# Designing a nanobody against a Planctomycetota acyltransferase-domain protein

The target is a phospholipid/glycerol acyltransferase domain-containing protein from Planctomycetota.

Target sequence: MAGSGANESATMPESVRALTGPTASAFAWIGDRSSDVVEHACRVRFTSAGFDSAKFAEGPMILSANHRSLLDTAAIRHALPATIRARTATVGARDFFSPAATDRGVRRLFRTALCAYVVRTYRVCLIGRGDDMGDGVERITGLLQAGWNVILFPEGTRARGATLGRFRMGVAHIARVTHARVLPIWIEGSDGLLPVGGKFINPGPVHVNAGAPMRIGADESNGDFLARMRHEIEALRGS

Starting nanobody: QVQLVESGGGLVQPGRSLRLSCAASGYISDDSVRAWYRQAPGKQRELVASIYGDGLALYADSVKGRFTISRDNGKNTVYLQMNSLKPEDTAVYYCNVIYTRYWGQGTQVTVSS

Predicted structure:
């Protein structure tokens, strides 16, 4: 009666387990198709440069970009080759993907469903803000070790300035612990189409430009790496 | 604990082929990225090829078109088919699970007349 055999999924990090299997793959496929529909219906034109799959030959990377719009994750995912995109997760704040305490009734139900849909279709790895850095580091490290790229916005959300600095330190810390390279990315135009707080997607172009992968140096401080990373991201502007 | 064992190295003449194998004992996720690196005397270890869990294979420019990486998750084994070998391919070849400490001991490949 009792099943006592070892379960190999029990040794797998939770963050990896949540993203794998036929159900997770089906949601990701649905997400890609719905993103294609929105792109067409809203007349958003995604273009990109610098996302050659060869850059991923030494393993998955931390994909770090300026963050100005809810479209930014979709823009990066659209820029990735399909096989790389299939193994790309987005780091998101747990509180952002939850209904607000003030949401009630039908609004609360709708918000809950929308958040669940976005988390599943965009392969979101949820972490706590600031106080969960150790847990967030473990989750992201497990993803990288299991062949997943992670989208991690080093500036955090601008609407939540209190968390901005912590995300910046977290990116450098993860790069140091994992030895994973960081791919610097500049996203142009997304804030004009769907600014923070906006409800409608305006038509227009979004261009996503990736630079050369970067590795934190053995003698480089986390702060110096973040400054170098910010410089490389900004240098991609207008390219 | 995972142990990786390379085999299939040897001495061959230029233009010939070798097939390297890397068998693993212990659990390795089917999603992990498996890789072959090589280190020639006096040079830094360099990536040769990598293969993702979904079968995506990526290669260094120096071996593209000549080498083929493959994996058999059922046998917990990764292969490197090396065709049209050149003296420049002479090195110790290591297999690795990317972003882990799991490395093989290495197998020597020597391409010489």
């Amino acid at each position: 009666m009792a099943g006592s055999g070892a379960n190999e999924s029990a040794t797998m990090p939770e963050s990896v387990r949540a993203l794998t299997g036929p159900t997770a793959s089906a949601f990701a496929w649905i997400g890609d198709r719905s993103s294609d529909v929105v792109e067409h219906a809203c007349r958003v034109r995604f273009t990109s440069a610098g996302f050659d799959s060869a850059k991923f030959a030494e393993g998955p990377m931390i994909l770090s970009a300026n963050h100005r719009s809810l479209l930014d994750t979709a823009a990066i995912r659209h820029a990735l080759p399909a096989t790389i995109r299939a193994r790309t997760a987005t780091v998101g704040a747990r509180d952002f993907f939850s209904p607000a305490a003030t949401d009630r009734g039908v609004r609360r139900l709708f918000r809950t469903a929308l958040c669940a849909y976005v988390v599943r279709t965009y392969r979101v790895c949820l972490i706590g803000r600031g106080d969960d850095m150790g847990d967030g580091v473990e989750r992201i490290t497990g993803l990288l070790q299991a062949g997943w790229n992670v989208i991690l916005f080093p500036e955090g959300t601008r609407a939540r300035g209190a968390t901005l600095g912590r995300f910046r330190m977290g990116v450098a810390h993860i790069a140091r612990v994992t030895h994973a390279r960081v791919l610097p990315i500049w996203i142009e135009g997304s804030d004009g189409l769907l600014p923070v707080g906006g409800k409608f997607i305006n038509p227009g172009p979004v261009h996503v430009n990736a630079g050369a992968p970067m590795r934190i140096g053995a003698d480089e401080s986390n702060g110096d790496f973040l400054a170098r990373m910010r410089h490389e991201i900004e240098a991609l502007r207008g390219s | 604990q995972v142990q990786l064992v390379e085999s299939g190295g040897g001495l061959v003449q230029p233009g010939r082929s070798l097939r390297l194998s890397c068998a693993a004992s212990g659990y390795i996720s089917d999603d992990s990225v498996r890789a072959w690196y090589r280190q020639a005397p006096g040079k830094q270890r360099e990536l040769v090829a990598s293969i993702y869990g979904d079968g995506l294979a990526l290669y260094a420019d120096s071996v593209k078109g000549r080498f083929t990486i493959s994996r058999d998750n059922g046998k917990n084994t990764v292969y490197l088919q090396m065709n049209s070998l050149k003296p420049e391919d002479t090195a110790v070849y290591y297999c690795n699970v990317i972003y882990t400490r799991y490395w093989g001991q290495g197998t020597q490949v020597t391409v010489s007349s």

Residues are numbered sequentially along each chain, not by an antibody scheme. All structures and effects on binding here are computed predictions, not measurements.

The site centres on the target's helical Phe56 and the following loop, Ala57 to Pro60. The nanobody's Ser50 and Tyr52, in its second binding loop (CDR2), hydrogen-bond to this stretch of backbone, with its Leu47 and Leu58 packed alongside. In CDR3, Tyr99 lies against target Pro60, Leu144, Gln145, His179 and Ala180. Elsewhere, binder Tyr27, Asp31 and Leu56 meet target Glu8, Ala146 and Thr83, respectively.

## Variant 1

Tyrosine in place of Asp54, in CDR2, is predicted to strengthen binding over the starting design. The aspartate only grazes target Arg87, whereas the tyrosine rests against both Arg87 and Thr83. Its broad ring probably helps by covering more surface. This variant becomes the current lead.

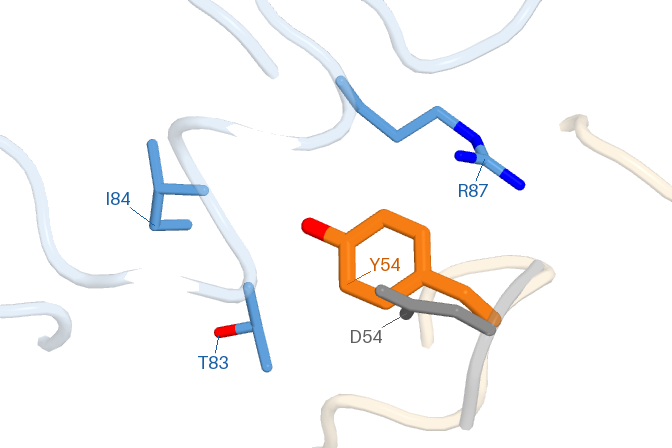
Tyrosine (orange) in place of Asp54 (gray), with target Thr83, Ile84 and Arg87 (blue). Here and below, any dashes link polar atoms that lie close in one sampled model; a bond that most other predictions lack is treated as absent in the text.

## Variant 2

With tyrosine in place of Leu58 and arginine in place of Tyr99, predicted affinity decreases sharply. In the current lead, Leu58 touches target Ser53, Phe56 and Ala57, while Tyr99 covers the patch around target Pro60 and Leu144. The variant has no reliable binding orientation. A charged arginine may suit that partly nonpolar patch poorly, but either replacement could be responsible.

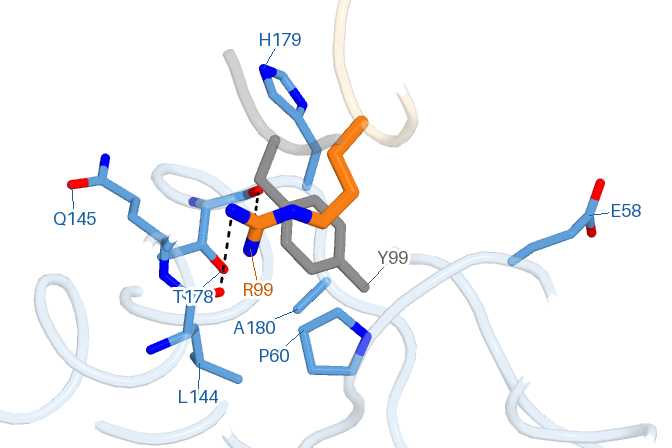
Arginine in place of Tyr99, near target Pro60, Leu144 and His179.

## Variant 3

Aspartate in place of Tyr54, together with leucine in place of Ile98 in CDR3, is expected to hurt. Asp54 trades the ring's packing for a salt bridge with target Arg87, and binder residue 98 moves from target Glu58 to Pro60.

The nanobody shifts, gaining a backbone hydrogen bond between its Val33 and target Gln145 but losing those from Ser50 and Tyr52 to target Ala57 and Phe56. These losses plausibly outweigh the gains.

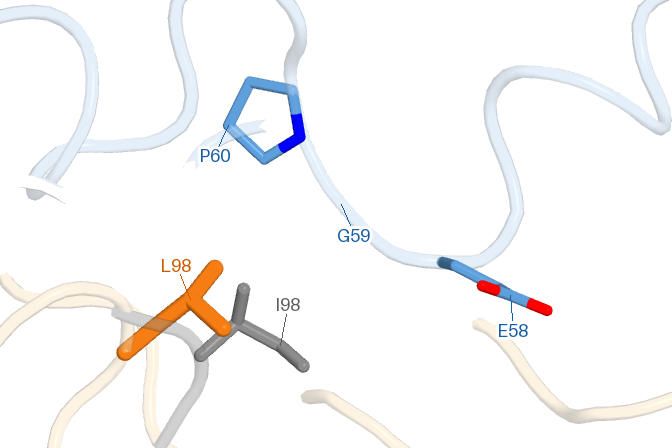
Leucine in place of Ile98, beside target Glu58, Gly59 and Pro60.

## Variant 4

Valine in place of Ser50, valine in place of Tyr52 and tryptophan in place of Tyr54 have a strongly negative predicted effect. No dependable complex emerges. Valine lacks the hydroxyl that serine and tyrosine can offer the target backbone, which is a likely cause, although the bulkier ring near target Thr83 and Arg87 may contribute.

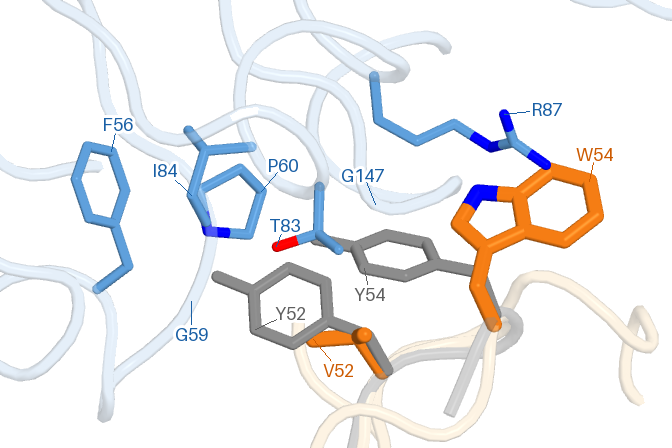
Valine in place of Tyr52 and tryptophan in place of Tyr54, overlaid on the earlier pose near target Phe56, Gly59, Thr83 and Arg87.

## Variant 5

Leucine in place of Tyr27, phenylalanine in place of Tyr52 and serine in place of Ile98 are predicted to weaken binding greatly. The nanobody's placement becomes uncertain. Phenylalanine keeps the ring of Tyr52, but that ring alone cannot form the hydrogen bonds to target Phe56 and Gly59. The other replacements shrink side chains that touch target Glu8 and Glu58, so the missing hydroxyl is only one suspect.

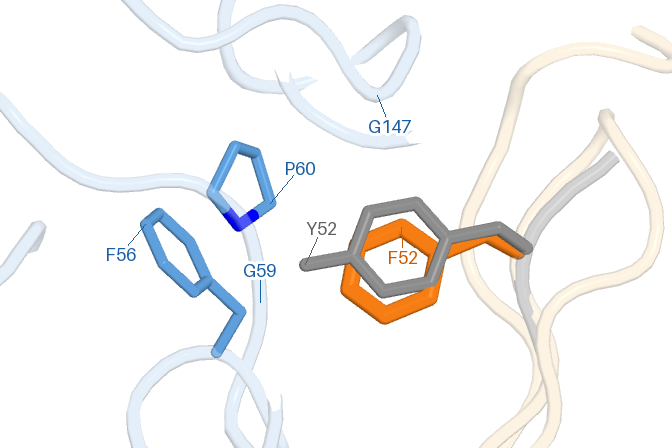
Phenylalanine in place of Tyr52, overlaid on the earlier pose with target Phe56, Gly59, Pro60 and Gly147.

## Variant 6

Predicted affinity decreases steeply with leucine in place of Asp31, in CDR1. The aspartate sits against target Ala146, and the variant cannot be placed with confidence. Leucine is ordinarily a good neighbour for alanine, so the contacts do not explain this result.

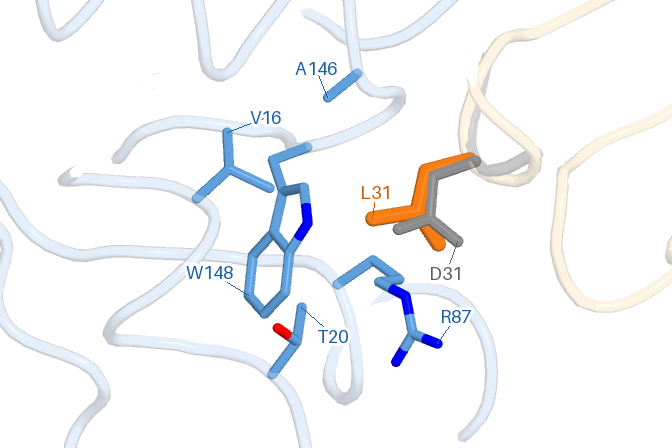
Leucine in place of Asp31, overlaid on the earlier pose near target Val16, Ala146 and Trp148.

## Variant 7

This variant combines leucine in place of Asp31, aspartate in place of Tyr54 and leucine in place of Tyr99, and the predicted effect is positive. Leu31 keeps the contact with target Ala146 and also reaches Met12, both nonpolar partners. Asp54 exchanges packing for a salt bridge with target Arg87. Leu99 gives up the tyrosine's hydrogen bonds but retains target Pro60, Leu144 and Ala180, the hydrophobic part of its patch.

Elsewhere, framework Tyr37 gains a hydrogen bond to target Glu58, binder Tyr52 loses its bond to target Gly59, and binder Asp30 approaches the like-charged target Glu8.

No single replacement can take the credit. Leu31 alone is expected to hurt, and Asp54 undoes an earlier predicted gain, so the effects may depend on one another. All three carry forward in the current lead.

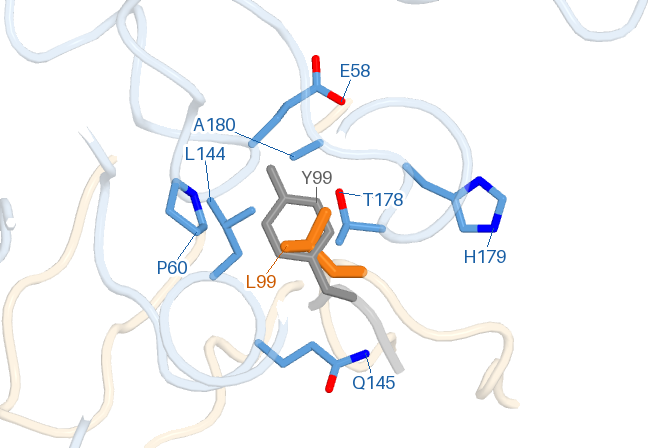
Leucine in place of Tyr99, among target Pro60, Leu144, Gln145 and Ala180.

## Variant 8

Leucine in place of Val33, tyrosine in place of Ser50 and glycine in place of Leu56 are expected to hurt considerably. Leu33 gains a backbone hydrogen bond to target Gln145, and Tyr50 bonds to the backbone of target Phe56 and Gly59 as well as Ala57. However, Gly56 surrenders the leucine's packing against target Thr83 and Arg87.

The nanobody also moves, separating its Leu31 from target Ala146 and breaking the bond from its Tyr37 to target Glu58. New hydrogen bonds apparently need not make up for a disturbed fit.

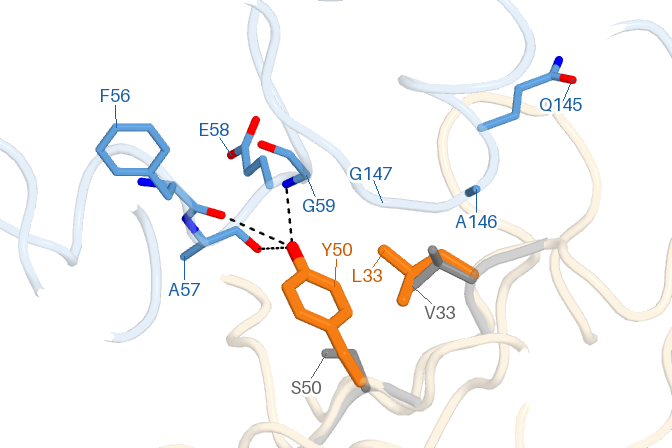
Tyrosine in place of Ser50 and leucine in place of Val33, with the old binder overlaid on the new pose near target Phe56, Ala57, Gly59 and Gln145.

## Variant 9

For isoleucine in place of Leu31 and phenylalanine in place of Leu99, the predicted effect is strongly negative. The leucines' contacts, around target Met12 and Leu144 respectively, give way to an uncertain arrangement. Both replacements remain hydrophobic, which suggests that shape matters at one or both positions. Size at 99 is an incomplete explanation, since earlier leads accommodate tyrosine there.

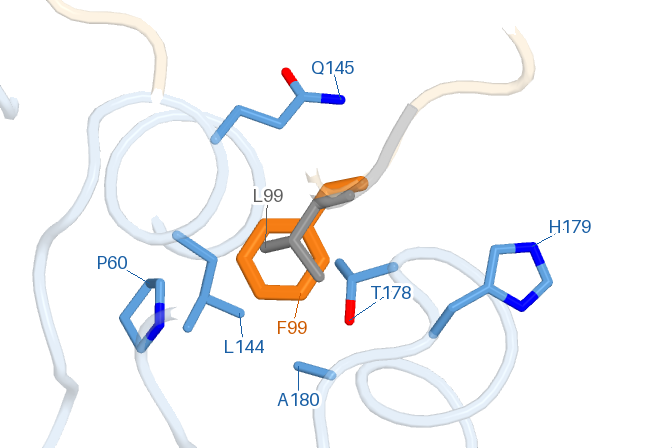
Phenylalanine in place of Leu99, near target Pro60, Leu144 and Ala180.

## Variant 10

Alanine in place of Leu58 is predicted to weaken binding markedly. The short side chain still touches target Ala57 but no longer reaches Phe56. The nanobody repositions, and its Leu31 leaves target Met12 and Ala146 for Trp148. Packing at binder position 58 therefore seems to help orient the whole interface.

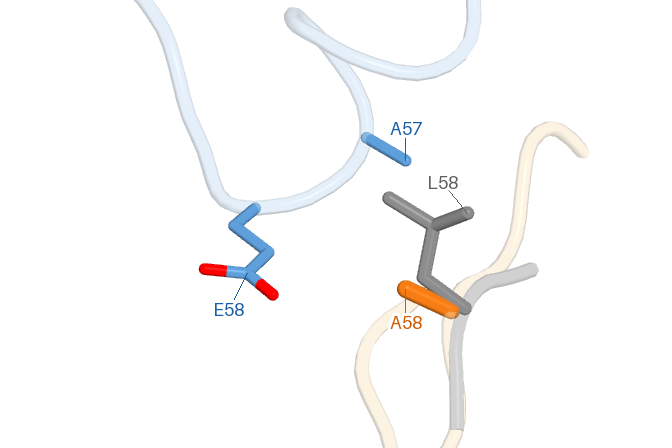
Alanine in place of Leu58, with the old binder overlaid on the new pose beside target Ala57 and Glu58.

## Variant 11

With valine in place of Tyr27, histidine in place of Asp30 and phenylalanine in place of Leu31, predicted affinity decreases. Phe31 keeps the contacts with target Met12 and Ala146, but neither Val27 nor His30 engages the target consistently. Removing the like charge near target Glu8 may not compensate for losing the hydrogen bond from Tyr27 to target Thr11, though the three effects cannot be separated.

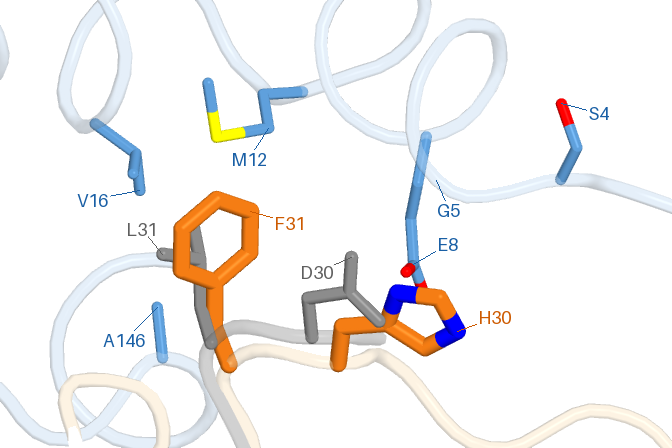
Phenylalanine in place of Leu31 and histidine in place of Asp30, near target Glu8, Met12 and Ala146.

## Variant 12

Glutamine in place of Asp54 is expected to hurt badly. The neutral amide cannot reproduce the salt bridge to target Arg87, and no trustworthy pose results. The charge pair probably matters in the current lead. It is not a universal requirement, since tyrosine is favored in variant 1, perhaps because its ring supplies packing instead.

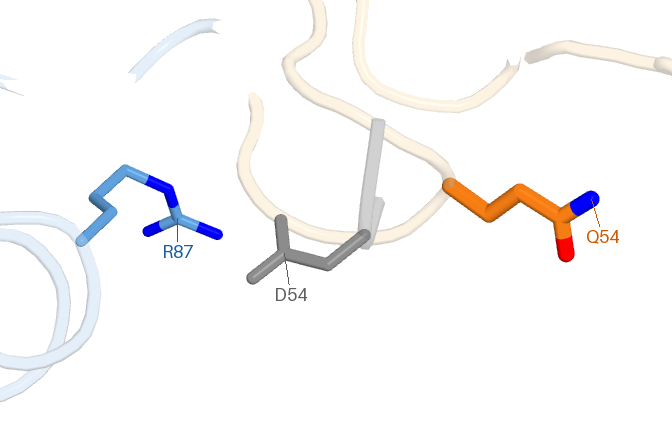
Glutamine in place of Asp54, overlaid on the earlier pose beside target Arg87.

## Variant 13

Glutamine in place of Leu31, histidine in place of Ser32 and histidine in place of Tyr52 bring a large decrease in predicted affinity. The binding geometry is unresolved. Gln31 offers a polar group to nonpolar target Met12 and Ala146, His32 adds bulk where serine just brushes target Gln145, and His52 may be too short to bond to target Phe56. Any of these could contribute.

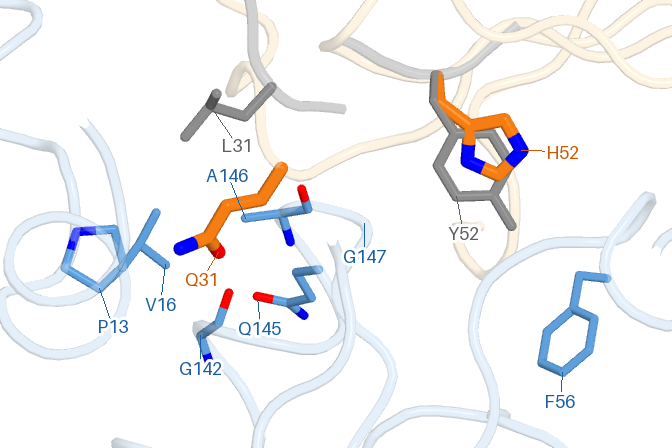
Histidine in place of Tyr52 and glutamine in place of Leu31, overlaid on the earlier pose near target Val16, Phe56, Ala146 and Gly147.

## Variant 14

Threonine in place of Tyr52 is predicted to weaken binding severely. The tyrosine hydrogen-bonds to the backbone of target Phe56 and lies against Gly59, Arg87 and Gly147. Without it, the nanobody finds no convincing position. Threonine also has a hydroxyl, so the tyrosine's reach and flat ring are probably important.

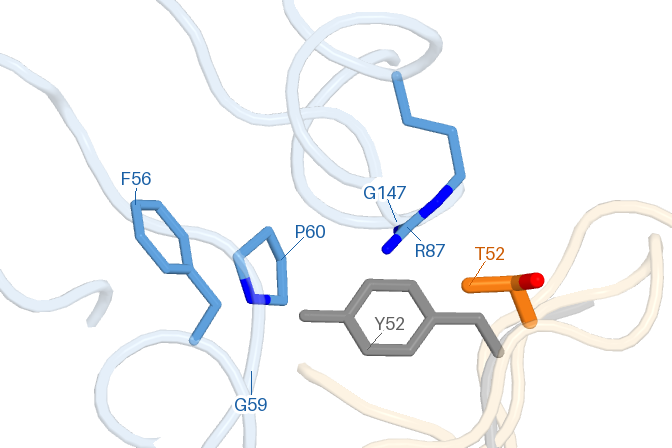
Threonine in place of Tyr52, with target Phe56, Gly59, Arg87 and Gly147.

## Variant 15

With phenylalanine in place of Leu58 and serine in place of Thr100, predicted affinity increases. Phe58 keeps target Phe56 and Ala57 and extends over helical Ser53 and Ala54, although binder Leu56 loses touch with target Thr83. Neither residue at binder position 100 makes a lasting contact.

Wider coverage of the helix is the likelier explanation, but an indirect effect of Ser100 on CDR3 remains possible. Both replacements join the current lead.

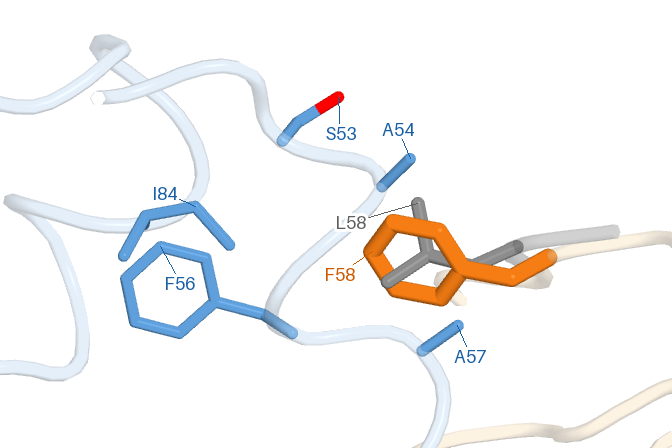
Phenylalanine in place of Leu58, beside target Ser53, Ala54, Phe56 and Ala57.

## Variant 16

The predicted effect of glycine in place of Tyr52 is strongly negative. Removing the side chain takes away both the hydrogen bond to target Phe56 and the ring that covers Gly59 and Gly147, and the complex is no longer well defined. Those target glycines leave backbone exposed, which plausibly suits a flat aromatic partner.

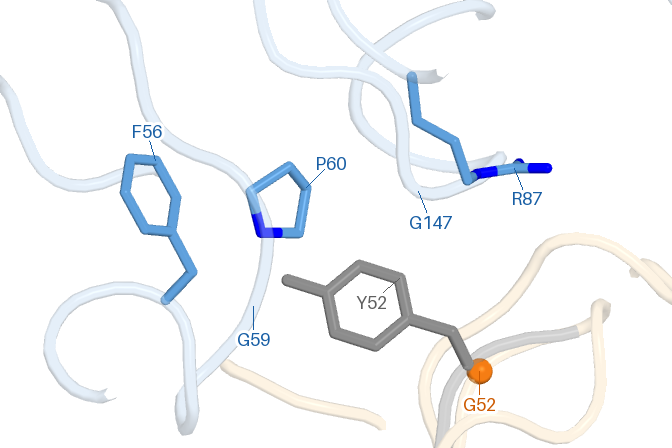
Glycine in place of Tyr52, overlaid on the earlier pose with target Phe56, Gly59 and Gly147.

## Variant 17

Arginine in place of Ser50, asparagine in place of Tyr52 and tyrosine in place of Arg101 are expected to hurt greatly. There is no reliable pose to inspect. Arg101 only skims target His179, so suspicion falls mainly on CDR2, where arginine may crowd target Ala57 and asparagine may fall short of target Phe56.

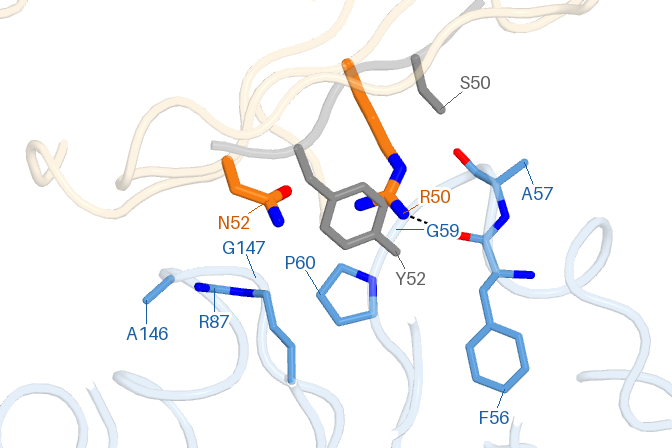
Asparagine in place of Tyr52 and arginine in place of Ser50, near target Phe56, Ala57, Gly59 and Gly147.

## What this target wants from a binder

The best design overall is variant 15, which has a confidently modelled interface and is predicted to bind far better than the start. It carries leucine in place of Asp31, phenylalanine in place of Leu58, leucine in place of Tyr99 and serine in place of Thr100.

Final nanobody: QVQLVESGGGLVQPGRSLRLSCAASGYISDLSVRAWYRQAPGKQRELVASIYGDGLAFYADSVKGRFTISRDNGKNTVYLQMNSLKPEDTAVYYCNVILSRYWGQGTQVTVSS

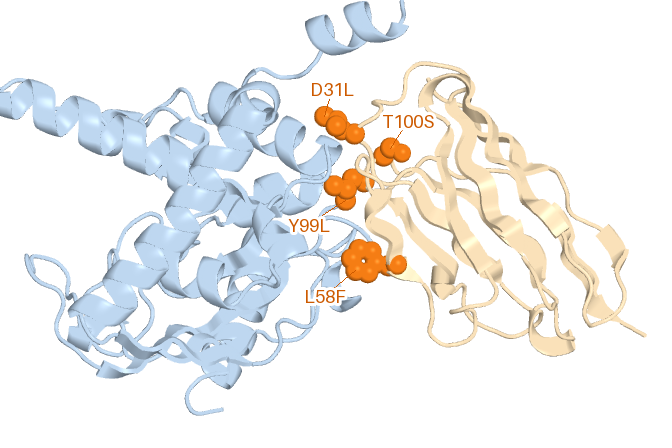
The final complex, with the target pale blue, the nanobody pale orange and side chains that differ from the start as orange spheres.

The predictions favor a binder that grips the target backbone at Phe56 and Ala57, using tyrosine at binder position 52 and a small hydrogen-bonding serine at 50. The case for Tyr52 is strongest, as every variant replacing it is predicted to bind far worse. Binder Tyr37, Leu47 and Ile98 support this grip around target Glu58.

Around that centre, the predictions favor well-fitted nonpolar side chains: phenylalanine at 58 against the target helix, leucine at 99 on target Pro60, Leu144 and Ala180, and leucine at 31 on target Met12 and Ala146. These gains all come in combinations, and Leu31 introduced alone is strongly disfavored. At binder position 54, either aspartate or tyrosine can engage target Arg87, depending on the surrounding sequence.

The predictions argue against shrinking binder residues 52 or 58 and against glutamine at 54. They also disfavor the combinations that pull the nanobody out of its pose, even when new hydrogen bonds appear.